# Interface mutations in a nanobody designed against virulence-associated protein I

Target, virulence-associated protein I from the Terrabacteria group (possibly a single domain): MNNWESPIHPGEILADELEEINLDVSQLATRINISENELEQILKRQGNITGDIALKLGRFFNTGAEIWMNLQKAYELDIAREKLGNTLEKIIPYQSLSSG

Starting nanobody: QVQLVESGGGLVQPGGSLRLSCAASGFTFSSDRRHFMGWFRQAPGQGLEAVAAINDRLGLTYYADSVKGRFTISRDNSKNTLYLQMNSLRAEDTAVYYCAAVRLLGLFFSGDADYWGQGTLVTVSS

The two are predicted to dock like this:
Amino acid sequence: MNNWESPIHPGEILADELEEINLDVSQLATRINISENELEQILKRQGNITGDIALKLGRFFNTGAEIWMNLQKAYELDIAREKLGNTLEKIIPYQSLSSG
Amino acid sequence: QVQLVESGGGLVQPGGSLRLSCAASGFTFSSDRRHFMGWFRQAPGQGLEAVAAINDRLGLTYYADSVKGRFTISRDNSKNTLYLQMNSLRAEDTAVYYCAAVRLLGLFFSGDADYWGQGTLVTVSS
């Protein structure tokens, strides 16, 4: 399986950022007031970045929240596309008919 | 060995448009999942400002507030080239523009990058 085609979980990005500043999950959890377990789930690629978490990460890393939400959005769409495969094409788009 | 080469800078009147290009070598956009490609600028006597960045695989697009709605970042994977379309240019857009590749968000927002181009001058003047 080609690793370059796998979806990238936001936790992978967060892990890289933490490594760069030499901060562990317990320290981050304390600084941004998120449970250590919730952050660990994200770092293990098992938890989601929610709006609250995105706001806190955005403040802490000076990135703004939007970049974190976009990472989550991209991940969710990537895994959904892999899961759905060709079945998505069976959904016929709505075509609004003009009255008259 | 990564190289980034900018082109497309020049003199333009206010309200005009320019398109900057950044040709990359030693680094393939289509196979890289982690780097943002982006543009910084440095106006005379000022520090570096992050202007725009993109990584389509991560779903990331960033624009500085000062350029939103006027500038568009894009890339062409077949040409391994990054673009910055600059419309409705203003005198305050005058700067040296640098192409950059950066893996870490912290570096990008602090005005740093892993790889830099040489810069291309954009002058917006009557």
């Amino acid at each position: 399986m080609n690793n370059w085609e796998s979806p990238i979980h936001p936790g992978e990005i967060l892990a890289d950022e933490l490594e760069e500043i030499n901060l562990d999950v317990s320290q981050l959890a304390t600084r941004i007031n998120i449970s250590e377990n919730e952050l660990e789930q994200i770092l293990k690629r098992q938890g989601n970045i929610t709006g609250d978490i995105a706001l806190k990460l955005g403040r802490f890393f000076n990135t703004g929240a939007e970049i974190w939400m976009n990472l989550q959005k991209a991940y969710e769409l990537d895994i959904a596309r892999e899961k759905l495969g060709n079945t998505l094409e069976k959904i016929i788009p709505y075509q609004s008919l003009s009255s008259g | 060995q990564v190289q980034l080469v900018e082109s497309g800078g020049g003199l333009v009147q206010p309200g005009g448009s320019l398109r900057l290009s950044c040709a990359a070598s030693g680094f393939t956009f289509s196979s890289d999942r982690r780097h943002f490609m982006g543009w910084f600028r440095q106006a005379p006597g000022q520090g570096l400002e992050a202007v725009a960045a993109i990584n389509d695989r991560l779903g990331l697009t960033y624009y500085a507030d000062s350029v939103k709605g006027r500038f568009t970042i894009s890339r062409d994977n077949s040409k391994n080239t990054l673009y910055l379309q600059m419309n409705s240019l203003r005198a305050e857009d005058t700067a040296v523009y640098y192409c950059a590749a950066v893996r870490l968000l912290g570096l990008f927002f602090s005005g740093d990058a892993d790889y830099w181009g040489q810069g291309t001058l954009v002058t917006v003047s009557s």

All structures and binding outcomes described here were computed, not measured. Residues were numbered sequentially along each chain, not by an antibody scheme.

The site was largely helical. Target Ile8, Ile13, Ile67, Trp68 and Leu71 offered a hydrophobic surface, and target Glu12, Asp16, Glu17 and Glu20 supplied negative charge. The nanobody met it with all three binding loops: CDR1 (including positions 31–36), CDR2 (57–60) and CDR3 (102–109). Every mutation was in the nanobody, and each variant was made from and compared with the parent sequence, the best design up to that point.

## p.Gly59Glu and p.Phe109Leu

Nanobody Gly59 had grazed target Asn70 and Ala74, while Phe109 lay against target Thr63 and Ile67. The variant was less likely to bind, by the model, and was dropped. It could not be placed reliably on the target. An added carboxylate may have suited this acidic site poorly, but the effects of the two mutations were not separated.

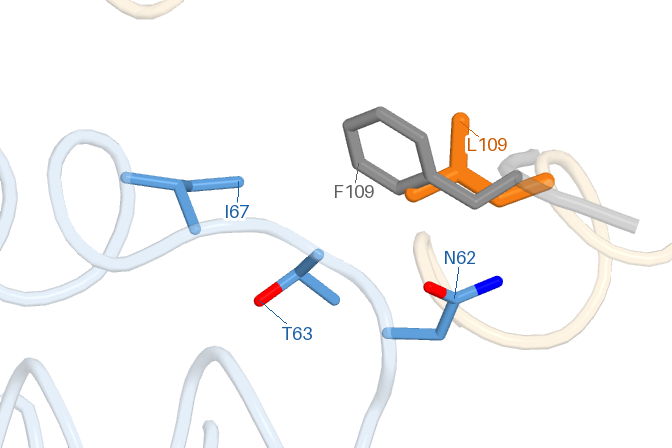
The p.Phe109Leu mutation, with the old side chain in gray, the new one in orange, and target Asn62, Thr63 and Ile67 in blue. Throughout, dashed lines are the polar contacts of just the one model drawn; the discussion ignores those that don't recur across predictions.

## p.Arg57Phe, p.Leu58Gly and p.Arg103Trp

In the parent sequence, Arg57 hydrogen-bonded to the backbone of target Trp4, Leu58 contacted target Ile8, Ile13 and Leu71, and Arg103 formed a salt bridge with target Asp16. Replacing them gave a predicted loss, so the parent sequence stood. No dependable complex emerged. Removing both a hydrophobic side chain and two positive charges was a plausible cause.

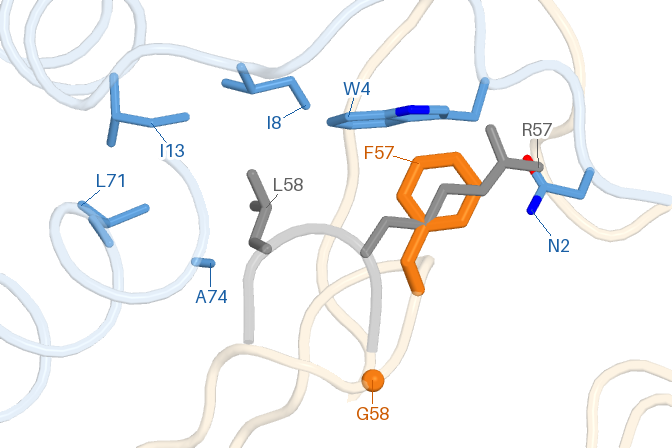
The p.Arg57Phe and p.Leu58Gly mutations with target Trp4, Ile8, Ile13 and Leu71.

## p.Gly59Arg, p.Leu104Thr and p.Phe108Trp

Nanobody Gly59 had only brushed target Asn70 and Ala74, Leu104 rested on target Asp16, Glu17 and Glu20, and Phe108 had no consistent partner. The mutations were predicted to strengthen binding, and this variant became the parent sequence.

Arg59 lay against target Ala74 and formed a salt bridge with target Asp78. Thr104 kept the leucine's neighbors, Trp108 remained unengaged, and nanobody Leu107 now reached target Glu20. The new charge pair was a likely contributor, consistent with the earlier loss involving glutamate at 59, although it was not tested alone.

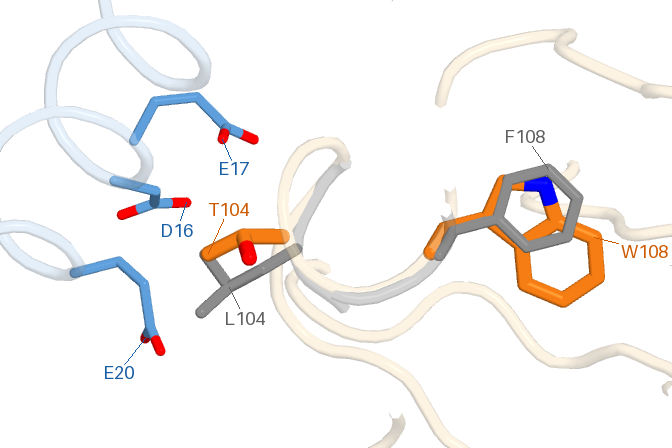
The p.Leu104Thr and p.Phe108Trp mutations with target Asp16, Glu17 and Glu20.

## p.Leu105Phe and p.Gly106Asp

Both original residues made backbone hydrogen bonds to target Glu17, and Leu105 also fitted against target Glu17, Ile67 and Trp68. The pair of mutations was expected to hurt and was not kept.

Both hydrogen bonds survived, and Phe105 additionally touched target Ile13 and Thr63. However, Asp106 brought its negative charge close to target Glu17, and nanobody Leu107 left target Glu20. Repulsion between the carboxylates may have outweighed the broader aromatic contact.

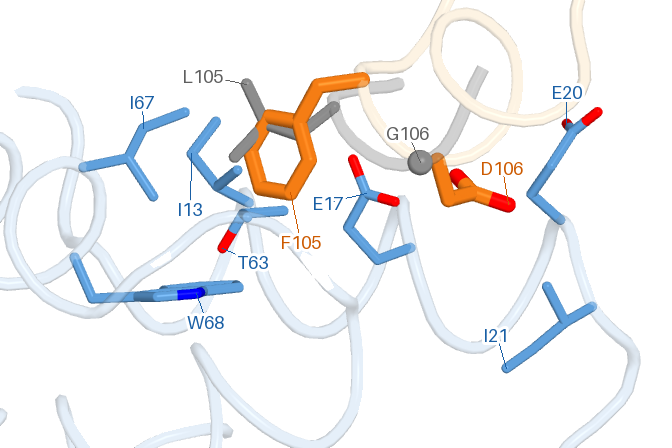
The p.Leu105Phe and p.Gly106Asp mutations with target Ile13, Glu17, Thr63, Ile67 and Trp68.

## p.Arg57Tyr, p.Leu105Val and p.Leu107His

Nanobody Arg57 had contacted target Glu5 and Ile8 and hydrogen-bonded to the backbone of target Ser6. Leu105 engaged target Glu17, Ile67 and Trp68, and Leu107 touched target Glu20. A large predicted loss followed, leaving the parent sequence unchanged. The modelled arrangement was too uncertain for contacts to explain the result.

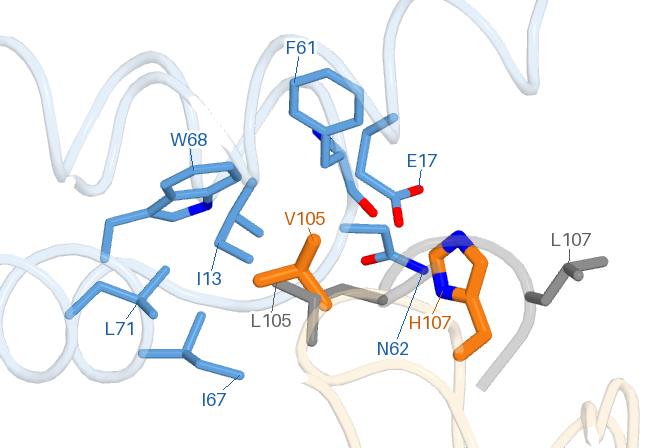
The p.Leu105Val and p.Leu107His mutations with target Glu17, Phe61, Ile67 and Trp68.

## p.Ser31Arg, p.Arg34Asn and p.Gly106Asp

Nanobody Ser31 had no lasting contact, Arg34 formed a salt bridge with target Asp16, and the Gly106 backbone bonded to target Glu17. By the model, this variant was far less likely to bind, and it was discarded. Its position on the target was unresolved. Losing the salt bridge while again introducing an acid at 106 could have worsened the charge match.

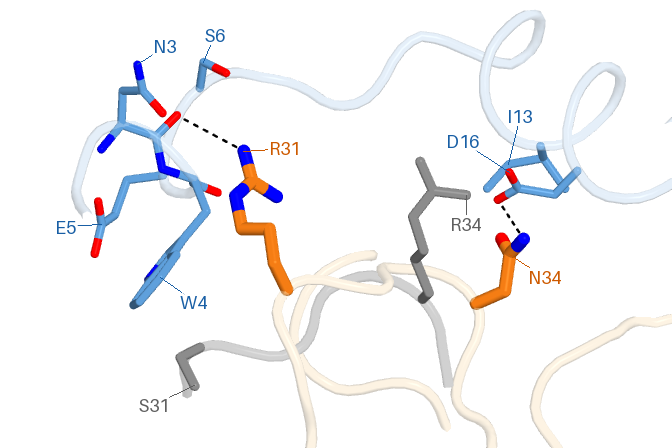
The p.Arg34Asn and p.Ser31Arg mutations with target Trp4, Glu5, Ile13 and Asp16.

## p.Thr104Leu, p.Gly106Asn and p.Trp108Phe

Nanobody Thr104 had sat against target Asp16, Glu17 and Glu20, Gly106 bonded through its backbone to target Glu17, and Trp108 lacked a regular partner. The combination produced a predicted gain and was carried forward.

The nanobody shifted. Leu104 now met target Glu17, Ile67 and Trp68, Phe108 met target Thr63 and Ile67, and Asn106 made no persistent contact. Nanobody Arg33 gained contact with target Ile13 and a salt bridge to target Asp16, while Leu105 reached target Ile21. In exchange, nanobody Arg59, Leu60 and Arg103 lost interactions with target Ala74, Ile67 and Asp16, respectively.

Positions 104 and 108 had simply returned to their starting residues, yet these now had different partners. Replacing the flexible glycine may have reshaped CDR3 so that they covered more hydrophobic surface, though no variant isolated that effect.

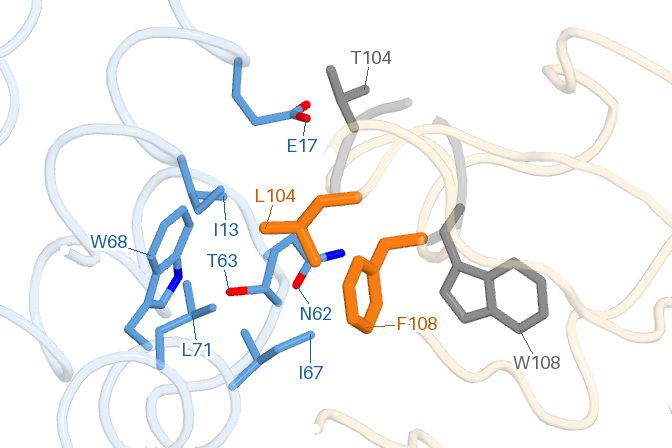
The p.Thr104Leu and p.Trp108Phe mutations with target Glu17, Thr63, Ile67 and Trp68.

## p.Val102Ile and p.Phe109Leu

Nanobody Val102 had no stable contact, and Phe109 now only skimmed target Phe61. Together the mutations were expected to help, and the variant became the parent sequence.

Leu109 settled against target Phe61, while Ile102 stayed out of contact. Nanobody Phe108 gained target Asn62, Arg57 lost a hydrogen bond to the backbone of target Trp4, and Arg59 lost close packing with target Asp78 but kept the salt bridge. Leucine may have fitted the shifted loop better than phenylalanine. Its earlier appearance in a losing variant had come with Glu59, before the shift.

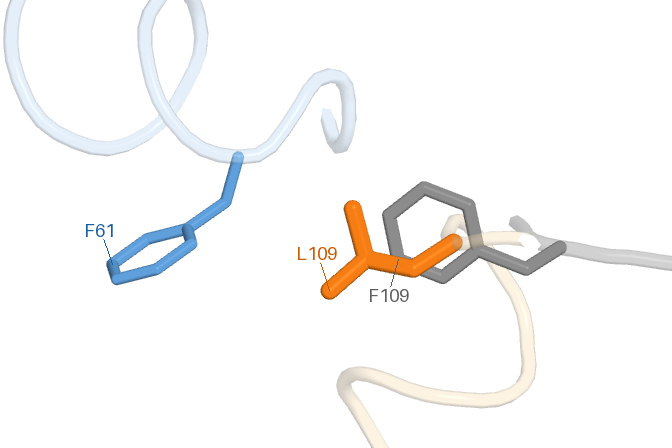
The p.Phe109Leu mutation with target Phe61.

## p.Leu58Ile and p.Phe108Thr

Nanobody Leu58 had nestled among target Ile8, Ile13 and Leu71, and Phe108 covered target Asn62, Thr63 and Ile67. Binding was predicted to weaken greatly, and neither mutation was retained.

Ile58 kept the same partners, but Thr108 made only a glancing contact with target Asn62. Nanobody Arg33 left target Ile8, and target Glu17 lost its packing with nanobody Leu104 and its hydrogen bond to Leu105. Removing the aromatic ring may have loosened CDR3, although altered branching at 58 could also have mattered.

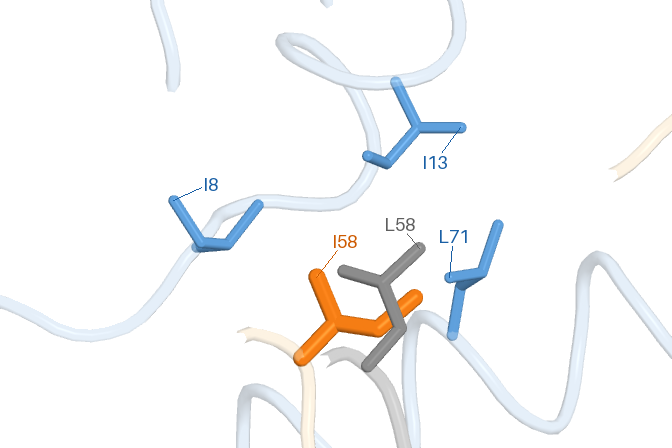
The p.Leu58Ile mutation with target Ile8, Ile13 and Leu71.

## p.Arg59Pro and p.Leu105Asp

Nanobody Arg59 had paired with target Asp78, despite the nearby positive charge of target Arg81. Leu105 touched target Glu17 and Phe61, with a backbone hydrogen bond to the former. The predicted loss was large, and the variant was rejected. The model found no trustworthy binding arrangement. Proline could not form the salt bridge, and aspartate was probably repelled by target Glu17.

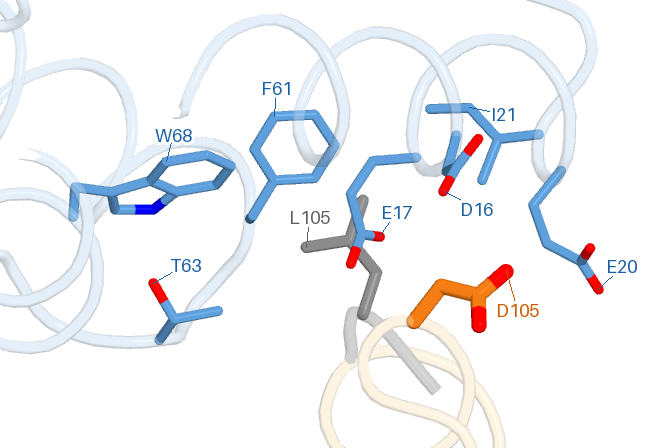
The p.Leu105Asp mutation with target Asp16, Glu17, Glu20 and Phe61.

## p.Arg57Gln and p.Leu60Arg

Nanobody Arg57 had formed a salt bridge with target Glu5, touched target Ile8 and bonded to the backbone of target Ser6. Leu60 lay on target Ile67, Asn70 and Leu71. These mutations were expected to hurt considerably and were set aside.

The nanobody adopted a different orientation, with Gln57 disengaged. Arg60 contacted target Trp4 and Ile8, hydrogen-bonded to target Ser6 and the Pro7 backbone, and paired with target Glu12 near the like-charged target Arg45. These interactions apparently did not compensate for the original CDR2 fit.

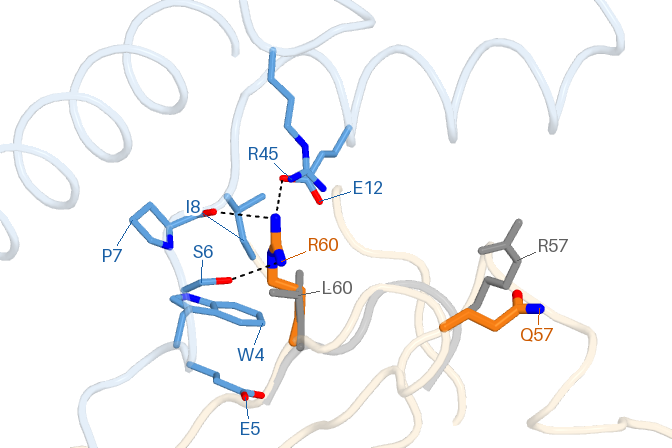
The p.Leu60Arg and p.Arg57Gln mutations, with the old nanobody overlaid on the new pose, beside target Trp4, Ser6, Glu12 and Arg45.

## p.Arg33His, p.Arg34Asn and p.Arg103Thr

All three arginines had formed salt bridges: Arg33 with target Glu12 and Asp16, Arg34 with target Asp16, and Arg103 with target Glu20. Arg33 also leaned on target Ile8 and Ile13. The variant was much less likely to bind, by the model, and the parent sequence remained.

In a different binding orientation, His33 touched target Thr63, Asn34 hydrogen-bonded to target Asp16, and Thr103 had no regular partner. Lost charge pairing along the acidic helix was the likely reason.

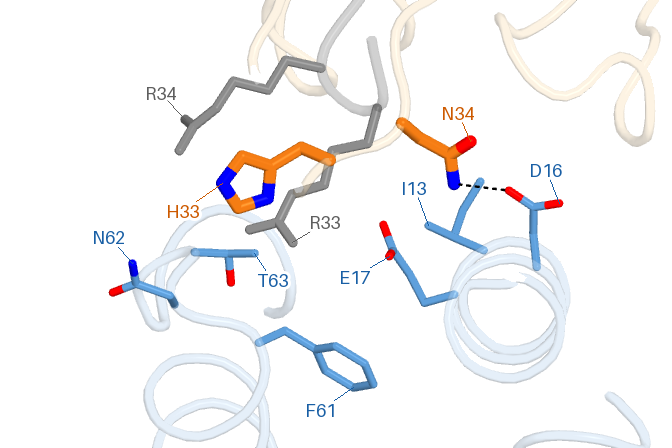
The p.Arg33His and p.Arg34Asn mutations, with the old nanobody overlaid on the new pose, beside target Ile13, Asp16 and Thr63.

## p.Arg34Gln and p.Arg103Lys

Nanobody Arg34 and Arg103 had bridged to target Asp16 and Glu20, respectively. Their replacement was predicted to weaken binding sharply and was not adopted. Gln34 held no consistent contact, and Lys103 scarcely reached target Glu20. Lysine thus preserved the charge without the salt bridge, perhaps because it lacked arginine's broad hydrogen-bonding group. Either mutation could have driven the loss.

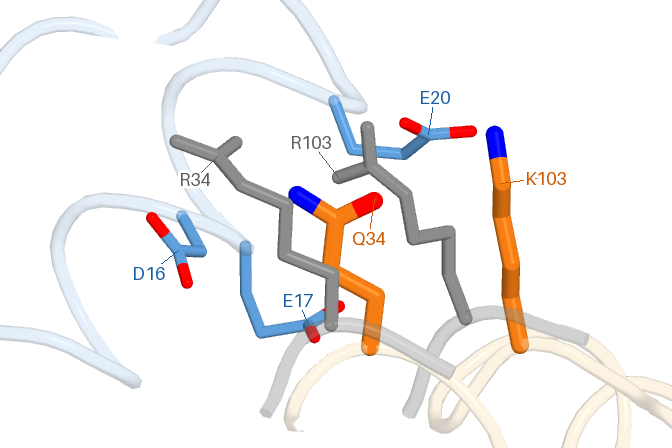
The p.Arg103Lys and p.Arg34Gln mutations with target Asp16, Glu17 and Glu20.

## p.Arg59Gly, p.Asn106Gly and p.Leu109Phe

These mutations restored starting residues. Arg59 had paired with target Asp78, Asn106 lacked a lasting contact, and Leu109 rested on target Phe61. The result was a large predicted loss, so the reversions were dropped.

The pose shifted, leaving Gly59 unengaged, the Gly106 backbone bonded to target Glu17, and Phe109 on target Thr63. Nanobody Arg33 left target Ile13 and Asp16 and picked up target Trp4, while Arg103 regained target Asp16. This suggested that the replaced residues had together supported a more favorable placement of the whole nanobody.

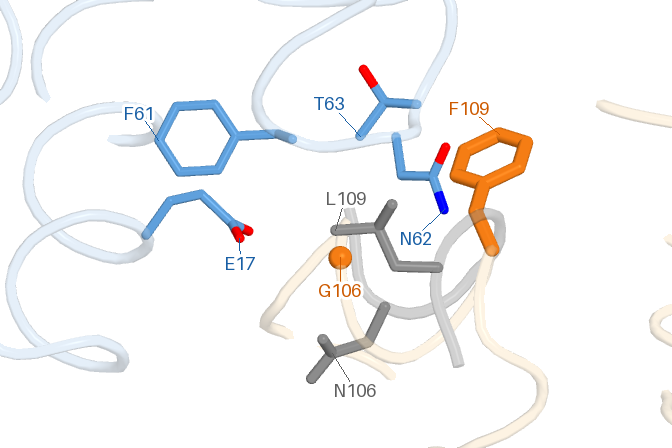
The p.Leu109Phe and p.Asn106Gly mutations, with the old nanobody overlaid on the new pose, beside target Glu17, Phe61 and Thr63.

## p.Leu58Asp and p.Leu109Arg

Nanobody Leu58 had contacted target Ile8, Ile13 and Leu71, and Leu109 touched target Phe61. The charged replacements were expected to hurt substantially and were not kept.

In a shifted pose, Asp58 lay near the like-charged target Asp78, and nanobody Arg33 lost target Ile13 and Asp16. Arg109 formed a salt bridge with target Glu17 and bonded to the backbone of target Phe61. Those bonds probably could not offset the repulsion and lost hydrophobic contact.

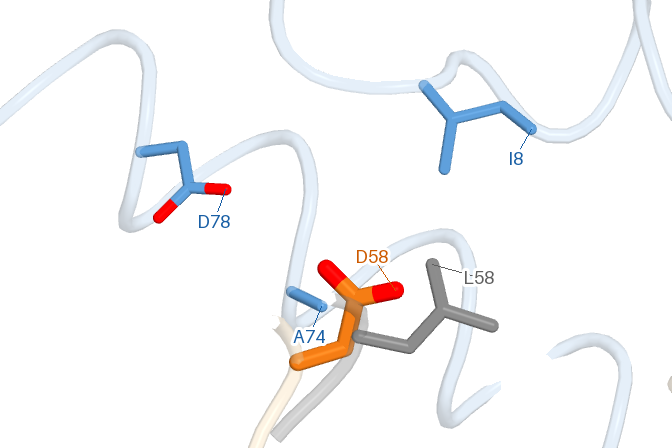
The p.Leu58Asp mutation, with the old nanobody overlaid on the new pose, beside target Ile8, Ala74 and Asp78.

## p.Ser31Arg, p.Arg57Asn and p.Leu58Arg

Nanobody Ser31 had no regular partner, Arg57 engaged target Glu5, Ser6 and Ile8, and Leu58 met target Ile8, Ile13 and Leu71. The model made this variant far less likely to bind, and the parent sequence was retained.

Neither new arginine found a stable contact, Asn57 hydrogen-bonded to target Asp78, and nanobody Arg33 again lost target Ile13 and Asp16. Extra positive charge seemed a poor substitute for hydrophobic fit, even at an acidic site.

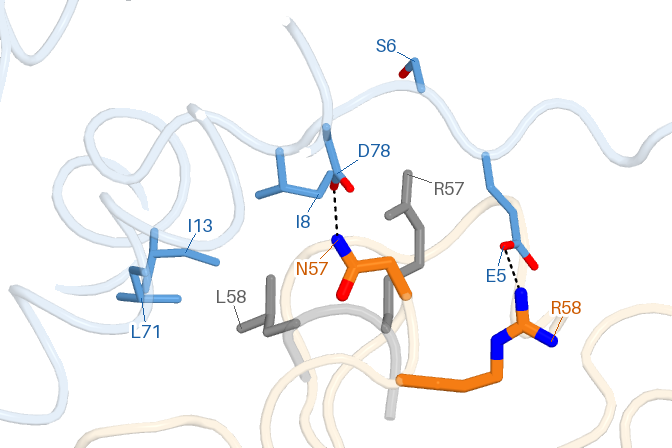
The p.Arg57Asn and p.Leu58Arg mutations with target Glu5, Ile8, Ile13, Leu71 and Asp78.

## Resulting design and site preferences

Best design overall: QVQLVESGGGLVQPGGSLRLSCAASGFTFSSDRRHFMGWFRQAPGQGLEAVAAINDRLRLTYYADSVKGRFTISRDNSKNTLYLQMNSLRAEDTAVYYCAAIRLLNLFLSGDADYWGQGTLVTVSS

It differed from the start by p.Gly59Arg, p.Val102Ile, p.Gly106Asn and p.Phe109Leu. By the model, it was far more likely to bind than the starting nanobody, and its interface was predicted with confidence.

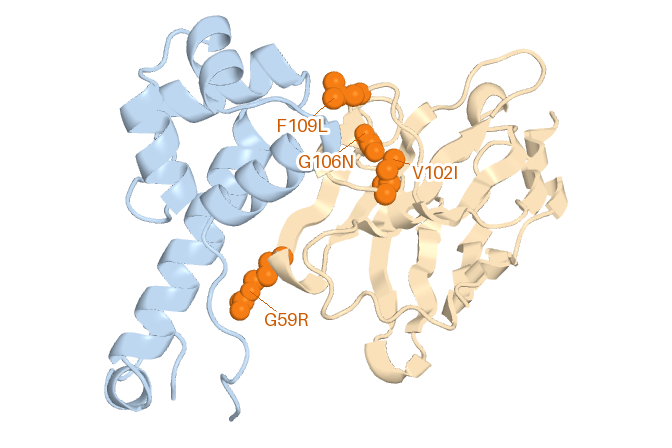
The whole final complex, with the target in pale blue, the nanobody in pale orange, and side chains that differ from the start as orange spheres.

Because mutations always came in groups, preferences at single positions remained inferences. The predictions favored nanobody arginines placed opposite target acids: Arg33 opposite Glu12 and Asp16, Arg34 opposite Asp16, Arg57 opposite Glu5, Arg59 opposite Asp78, and Arg103 opposite Glu20.

They also favored hydrophobic side chains over the nonpolar surface. In CDR2, Leu58 covered target Ile8, Ile13 and Leu71, and Leu60 covered target Ile67 and Leu71. In CDR3, Leu104 and the aromatic Phe108 met target Ile67, while Leu105 and Leu109 met target Phe61. The backbone at 104 and 105 hydrogen-bonded to target Glu17, and a neutral asparagine at 106 accompanied this arrangement.

The predictions disfavored variants that put acids at nanobody positions 58, 59, 105 or 106, exchanged interface leucines for charged residues, shrank Phe108 to threonine, or replaced the paired arginines. Overall, they favored positive charge where it could reach a particular target carboxylate without displacing a hydrophobic contact.